Binding the pyridoxamine 5'-phosphate oxidase family protein from Arenibacter at this site means covering a face of β-strands where nonpolar side chains lie among hydroxyls, amides and exposed backbone groups. A binder has to bury the greasy parts without stranding the polar ones away from water.

The target sequence is: MMKDINEAQCIEVLQNHCMGYLAYMDHDTPYVLPITYYYNPEEKCIISISGEGHKMRCIREHPSVALNVSNKSSLKDWQSVMVHGEVEEIKGSNSKYQLHQFLQGVKRISGNNKENVNLQFISDFSSKNTEGGTSVVYRIKIKEITGKQRKPK

The starting design, a helical minibinder of 65 residues, is: SNSLRKLELSLLAFAAWAVMDLGIKIEDVMDVLEKYIKKQGVSKKESKKIVKKIKKAVKRALANQ

This is the structural model for those sequences.
Amino acid sequence: MMKDINEAQCIEVLQNHCMGYLAYMDHDTPYVLPITYYYNPEEKCIISISGEGHKMRCIREHPSVALNVSNKSSLKDWQSVMVHGEVEEIKGSNSKYQLHQFLQGVKRISGNNKENVNLQFISDFSSKNTEGGTSVVYRIKIKEITGKQRKPK
Amino acid sequence: SNSLRKLELSLLAFAAWAVMDLGIKIEDVMDVLEKYIKKQGVSKKESKKIVKKIKKAVKRALANQ
Repeated sequence: MMKDINEAQCIEVLQNHCMGYLAYMDHDTPYVLPITYYYNPEEKCIISISGEGHKMRCIREHPSVALNVSNKSSLKDWQSVMVHGEVEEIKGSNSKYQLHQFLQGVKRISGNNKENVNLQFISDFSSKNTEGGTSVVYRIKIKEITGKQRKPK
Repeated sequence: SNSLRKLELSLLAFAAWAVMDLGIKIEDVMDVLEKYIKKQGVSKKESKKIVKKIKKAVKRALANQ
């Protein structure tokens, strides 16, 4: 049976994970892909990185996105958090600060749980994108956060 | 319309997780989503249209793994 979970429970799920599924629009066509993120509790926003490409081009035109972050114990026992938010690119010196917070946070969180976080990919991504493109540091400003859980009967 | 697009994106993000991480069959996830969308008061025709778009997006994400 699915039940709502409260905001504090939703934030706990966000804080304890660093991977989720981001959905965005290309005009009327929806797209989804996995992302690595860091929830910054002081700013109450989600930080992530991306290369230039289809995702960032679409998001610049339609900044409204959805993110799903979930905690699974079994197929019958899970919590799923749904974030609706707006993406804002982070530029200048604040970009370096937020990138550092992202890398530190992801390293800590991936060490604390079983999420298959590709830390080598993230490190290589931030370093190597200067060769073939630019890296983008962005935040998702949370507009709405809701959650559902499924319990065993 | 704006609330419908928000619903579509949220359900897509959920569907991707259910299919790609939980390993639930895509057709079973789509059936659950269609019932949920109709329960929110969306017409049968529009519900099927939304689910078709979500299914396509999840299939695309699977192909890009």

Nothing here has been assayed: all structures and effects on binding are a model's predictions.

Binder helix 1 lies across the strands, while helix 3 contacts target D28, P30 and Y31. Each variant is made from, and compared with, the parent sequence, meaning the best design so far. Residues belong to the binder unless marked as the target's.

With A13S in helix 1 and K53L in helix 3, computed binding goes down sharply, and no reliable pose emerges. In the parent sequence, A13 rests against target N68, while K53 lies on target P30 and hydrogen-bonds to the backbone of target D28. Leucine cannot make that bond, and serine may be costly to bury.

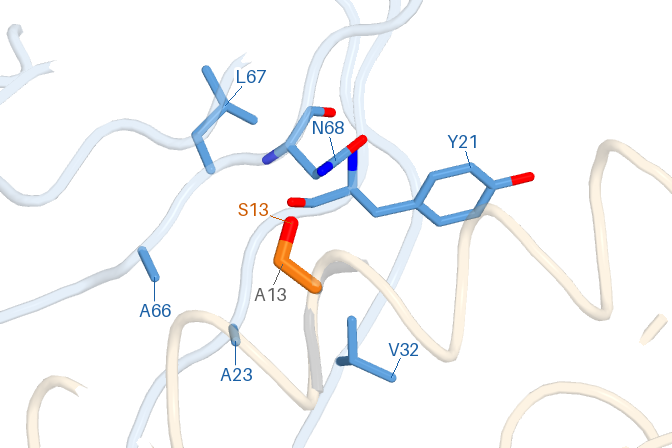
A13S overlaid on the parent pose near target A66 and N68, with the old side chain gray, the new one orange and target residues blue. Throughout, dashed lines are the polar contacts of just the one model drawn; the discussion ignores those that don't recur across predictions.

K6D with L12F is computed to be very unfavorable, leaving the binder's placement uncertain. Aspartate reverses the charge that pairs K6 with target E144, and phenylalanine may fit poorly where L12 nestles among target A23, P30, Y31 and V32.

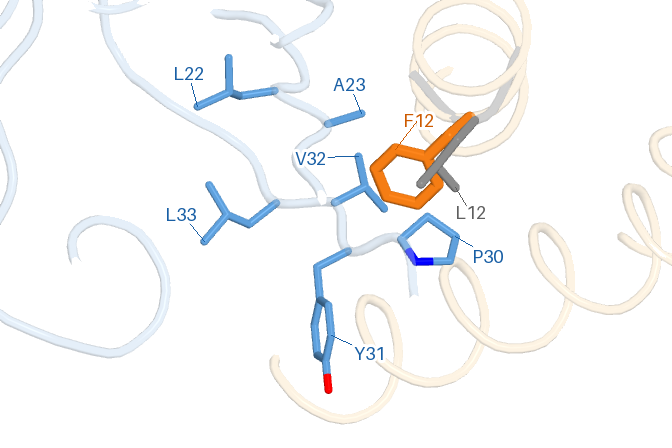
L12F overlaid on the parent pose, among target A23, P30, Y31 and V32.

Under F14L and W17Q, the modelled interface deteriorates greatly. L14 only grazes target S80, where F14 packs. Q17 hydrogen-bonds to target N68 and S70 but gives up the tryptophan's contacts with target W78 and S80. Removing both rings may leave this patch too bare.

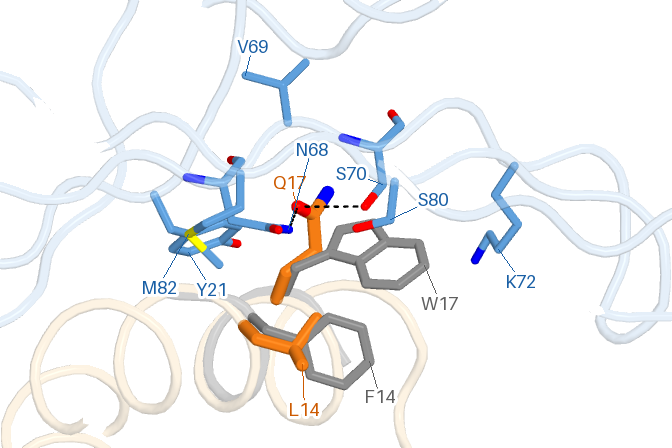
W17Q and F14L beside target Y21, N68, S70 and S80.

L12M plus A16E is expected to reduce affinity severely, and the model cannot settle on a pose. A16 sits against target Y21 and V32, probably a poor place for a carboxylate, though the more flexible methionine at position 12 could also contribute.

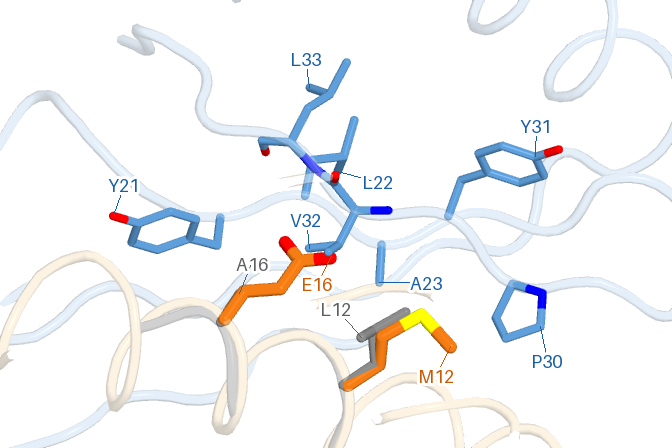
L12M and A16E overlaid on the parent pose, near target Y21, P30 and V32.

I37A and A61L send computed binding far down, with no dependable pose. I37, in helix 2, has no lasting target contact, so shrinking it may disturb the binder's own fold. A61 just reaches target V32, where leucine might be crowded.

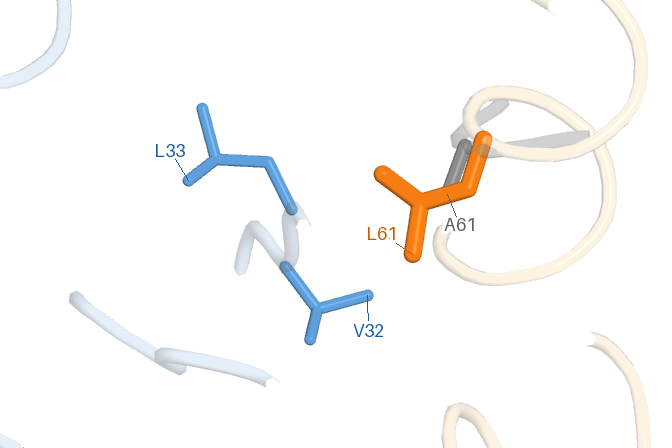
A61L overlaid on the parent pose, next to target V32 and L33.

The variant carrying A13L and R60N is computed to be strongly unfavorable. L13 reaches beyond target N68 to neighbors including target Y21, A23 and M82, but L12 loses target A23, and A16 and W17 lose target Y21, as though the larger residue props the helix up. N60 also drops the arginine's hydrogen bond to the backbone of target P30.

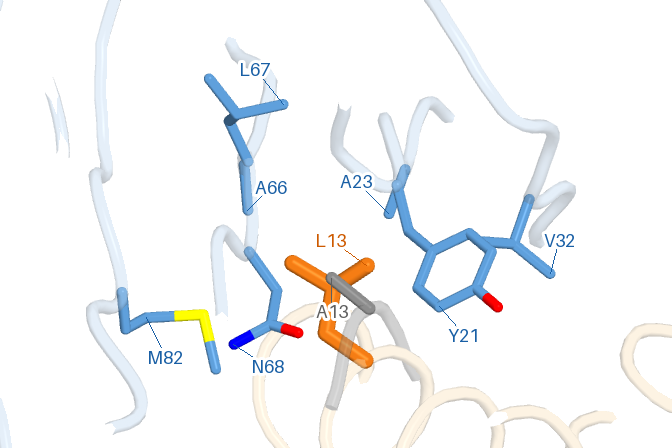
A13L among target Y21, A23, A66, N68 and M82.

With W17Q and L22R, the modelled interface improves, and both mutations enter the parent sequence. Q17 stays against target Y21 and S70 and adds a hydrogen bond to target N68. Position 22 moves from target K72 and L75 to target W78. Since W17Q fares badly alongside F14L, context matters: arginine may cover surface that the tryptophan vacates.

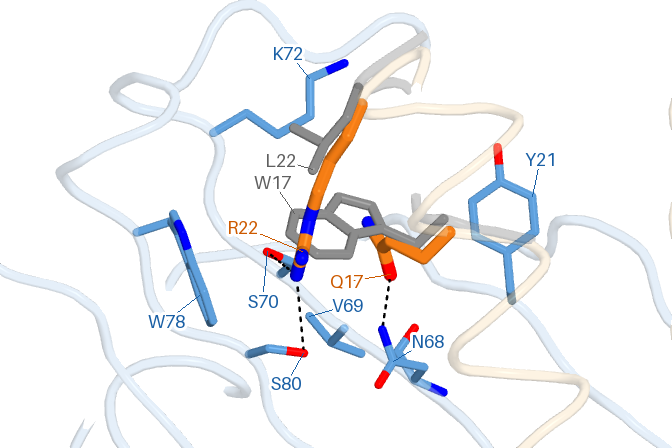
W17Q and L22R with target Y21, N68, S70, K72 and W78.

K6E together with L12K is expected to reduce affinity greatly, and yields no trustworthy pose. Lysine brings a charge into the largely nonpolar seat of L12, around target A23 and V32. Glutamate replaces the lysine lying on target H84 and may repel target E144.

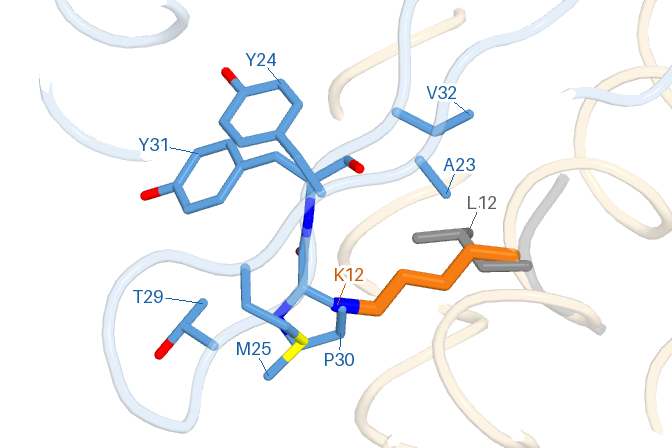
L12K overlaid on the parent pose, facing target A23, P30, Y31 and V32.

After F14L and Q17N, computed binding goes down steeply and the pose shifts. Position 14 remains marginal. The shorter N17 keeps target Y21 but hydrogen-bonds to target S70 instead of target N68, so its reduced reach may help displace the helix.

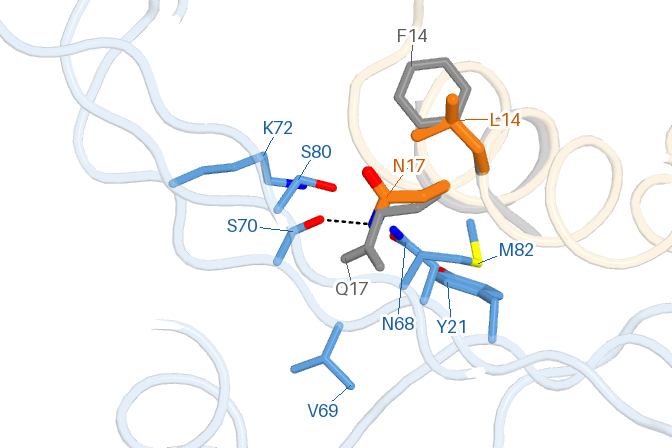
Q17N and F14L near target Y21, N68, S70 and M82.

E8M with F14L is expected to enhance affinity, and the pair is carried forward. Whereas E8 hardly meets target P30, M8 packs against target M25 and P30, a plausible gain from matching nonpolar surfaces. L14 still only brushes the target, and Q17 gains a hydrogen bond to target S70. Neither mutation is tested alone.

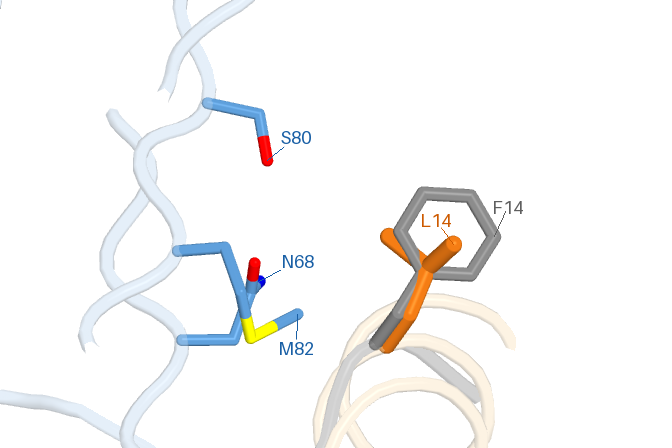
F14L opposite target N68, S80 and M82.

A16V and Q17T are computed to be unfavorable. V16 retains the alanine's contacts with target Y21 and V32. T17 hydrogen-bonds to target N68 but loses the glutamine's hold on target Y21 and S70, while A61 leaves target V32. That lost packing may explain the decline.

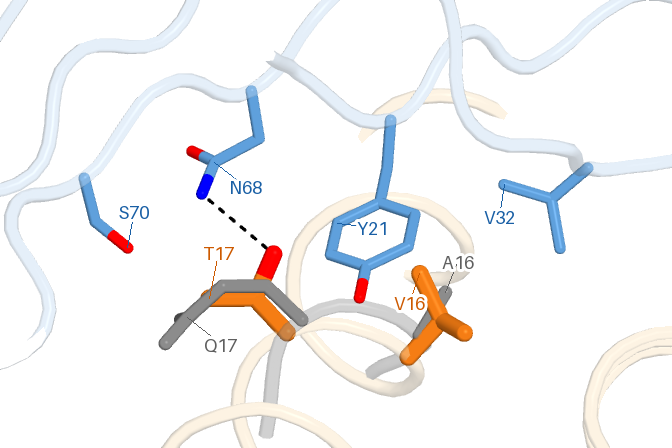
Q17T and A16V against target Y21, V32, N68 and S70.

Q17Y and R22K leave computed binding about level, so the parent sequence stays. Tyrosine preserves packing against target Y21 and S70, and both new residues hydrogen-bond to the backbone of target K72, perhaps offsetting the lost bond to target S70.

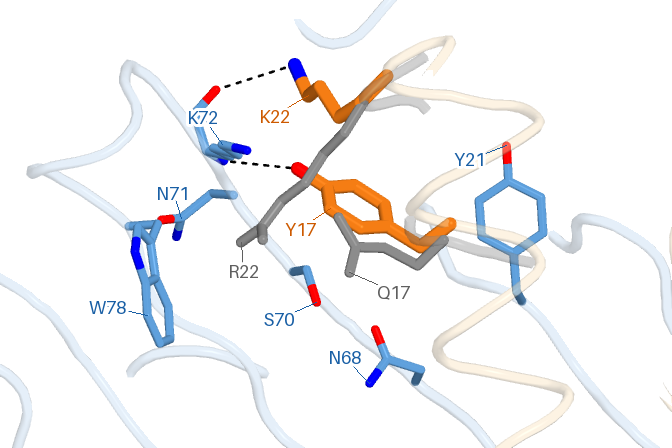
Q17Y and R22K beside target Y21, S70, K72 and W78.

With L9Q and R60F, the modelled interface deteriorates badly. Q9 keeps target M25 and bonds to the backbone of target S64, but loses the leucine's packing on target A23 and Y24. F60 remains on target Y31, yet its ring cannot hydrogen-bond to the backbone of target P30. Either loss could be responsible.

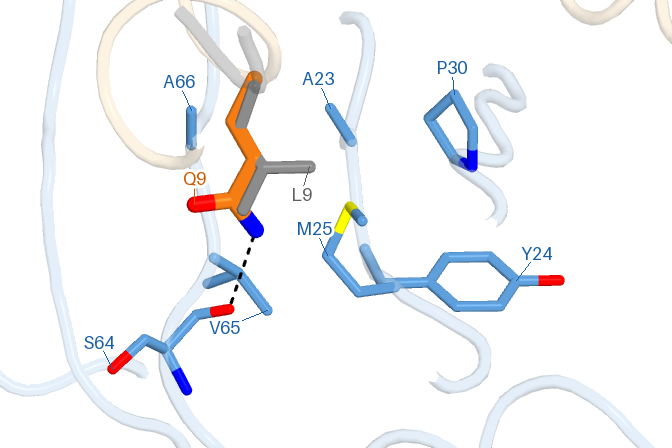
L9Q near target A23, Y24, M25 and S64.

Combining M8W with A13Y is computed to be highly unfavorable, and the binding pose becomes uncertain. A13 lies close against target N68 and M82, probably with little room for a ring. Tryptophan may also fit target M25 and P30 less readily than methionine does.

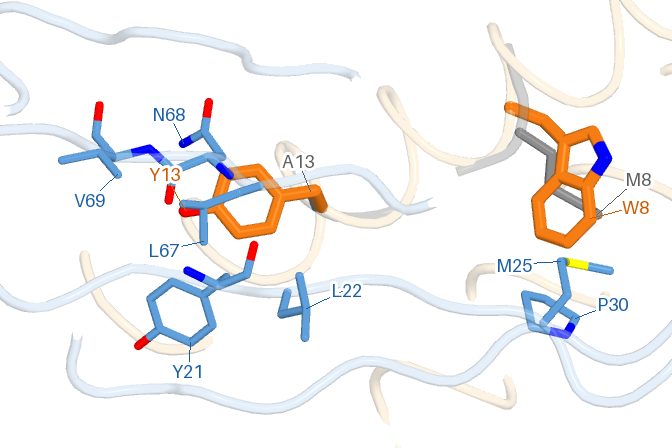
A13Y and M8W overlaid on the parent pose, with target Y21, M25, P30 and N68.

For R5Y and M8K, computed binding goes down. Y5 finds target M25 but forfeits the salt bridge to target D28, and K8 makes no lasting contact in place of the methionine's packing. The new aromatic contact apparently does not compensate.

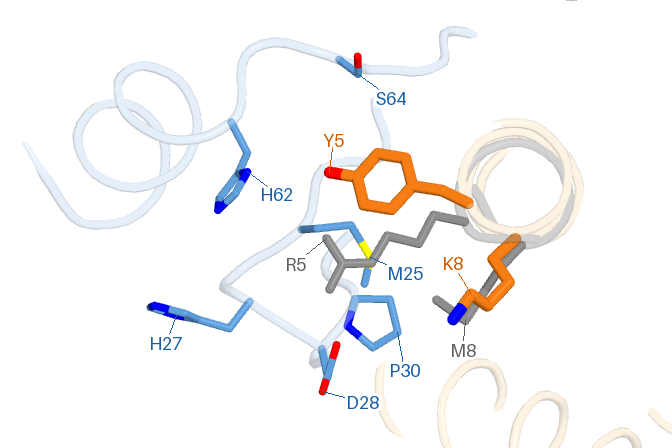
R5Y and M8K around target M25, D28 and P30.

L9K and K53I are expected to reduce affinity by a wide margin. K9 keeps the leucine's neighbors and adds hydrogen bonds to target S64, but may pay heavily for partly burying its charge. I53 stays on target P30 without the bond to the backbone of target D28, and M8 slips off target M25.

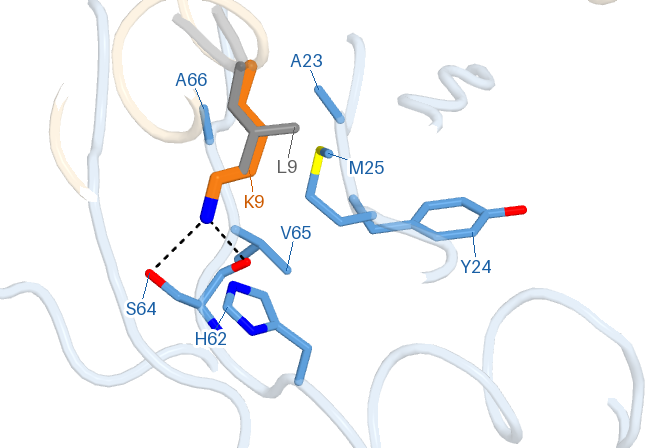
L9K among target A23, Y24, M25 and S64.

M8L with Q17F is computed to be roughly neutral and is not adopted. Leucine covers target M25 and P30 as methionine does. Phenylalanine covers target Y21 and S70 without the glutamine's hydrogen bond, suggesting that this bond is replaceable.

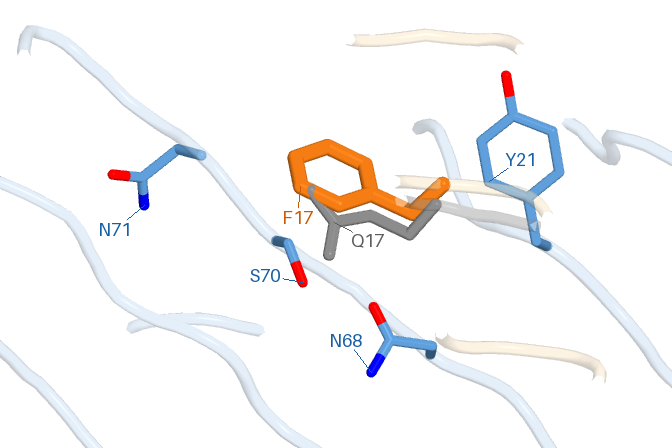
Q17F next to target Y21, N68 and S70.

Given K6R and M8K, the modelled interface deteriorates. R6 keeps target H84 and gains a salt bridge to target E144, but K8 abandons target M25 and P30, and Q17 loses its bond to target S70. Both variants containing M8K decline, which points toward a need for nonpolar packing there.

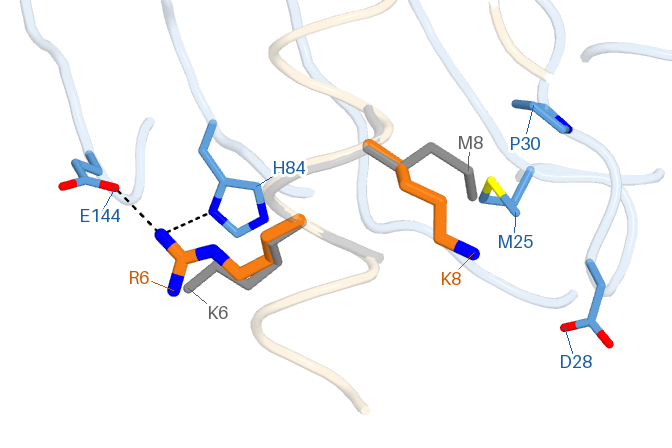
K6R and M8K with target M25, P30, H84 and E144.

M8E plus A13R drives computed binding far down, with no convincing pose. Glutamate removes the methionine that covers target M25 and P30, while arginine probably forces both bulk and charge into the narrow space by target N68 and M82.

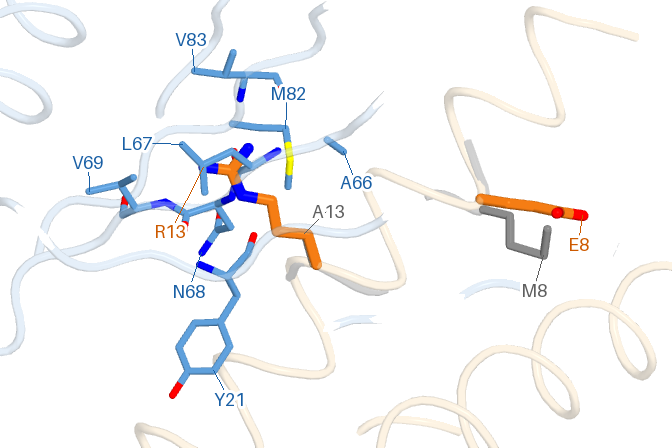
A13R and M8E overlaid on the parent pose, with target Y21, A66, N68 and M82.

The best design overall carries E8M, F14L, W17Q and L22R. Its interface is confidently modelled, and its computed binding is far above that of the starting design.

Its sequence is: SNSLRKLMLSLLALAAQAVMDRGIKIEDVMDVLEKYIKKQGVSKKESKKIVKKIKKAVKRALANQ

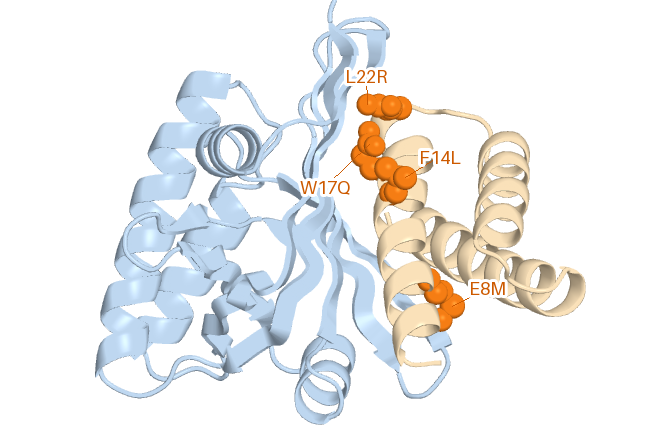
The whole final complex, with the target pale blue, the binder pale orange and side chains that differ from the start as orange spheres.

The predictions favor a binder whose first helix presents a nonpolar stripe: methionine or leucine at position 8 for target M25 and P30, leucine at 9 for target A23, Y24 and M25, and leucine at 12 for target A23, P30, Y31 and V32. Alanine is preferred at 13 and 16, where the helix runs close to the strands. Position 17 appears to need enough reach to cover target Y21 and S70, as glutamine, tyrosine and phenylalanine do, with glutamine favored in the company of R22. Around this core, the predictions favor keeping R5 paired with target D28, and K53 and R60 bonded to the backbone of target D28 and P30, respectively.

Because the mutations come in pairs, the things to avoid are inferences: charge at 8, 9, 12 or 16, acids at 6, bulk at 13, short side chains at 17, and loss of the long hydrogen-bond donors in helix 3. Added contacts are not enough to raise predicted affinity when they come at the expense of this packing and bonding.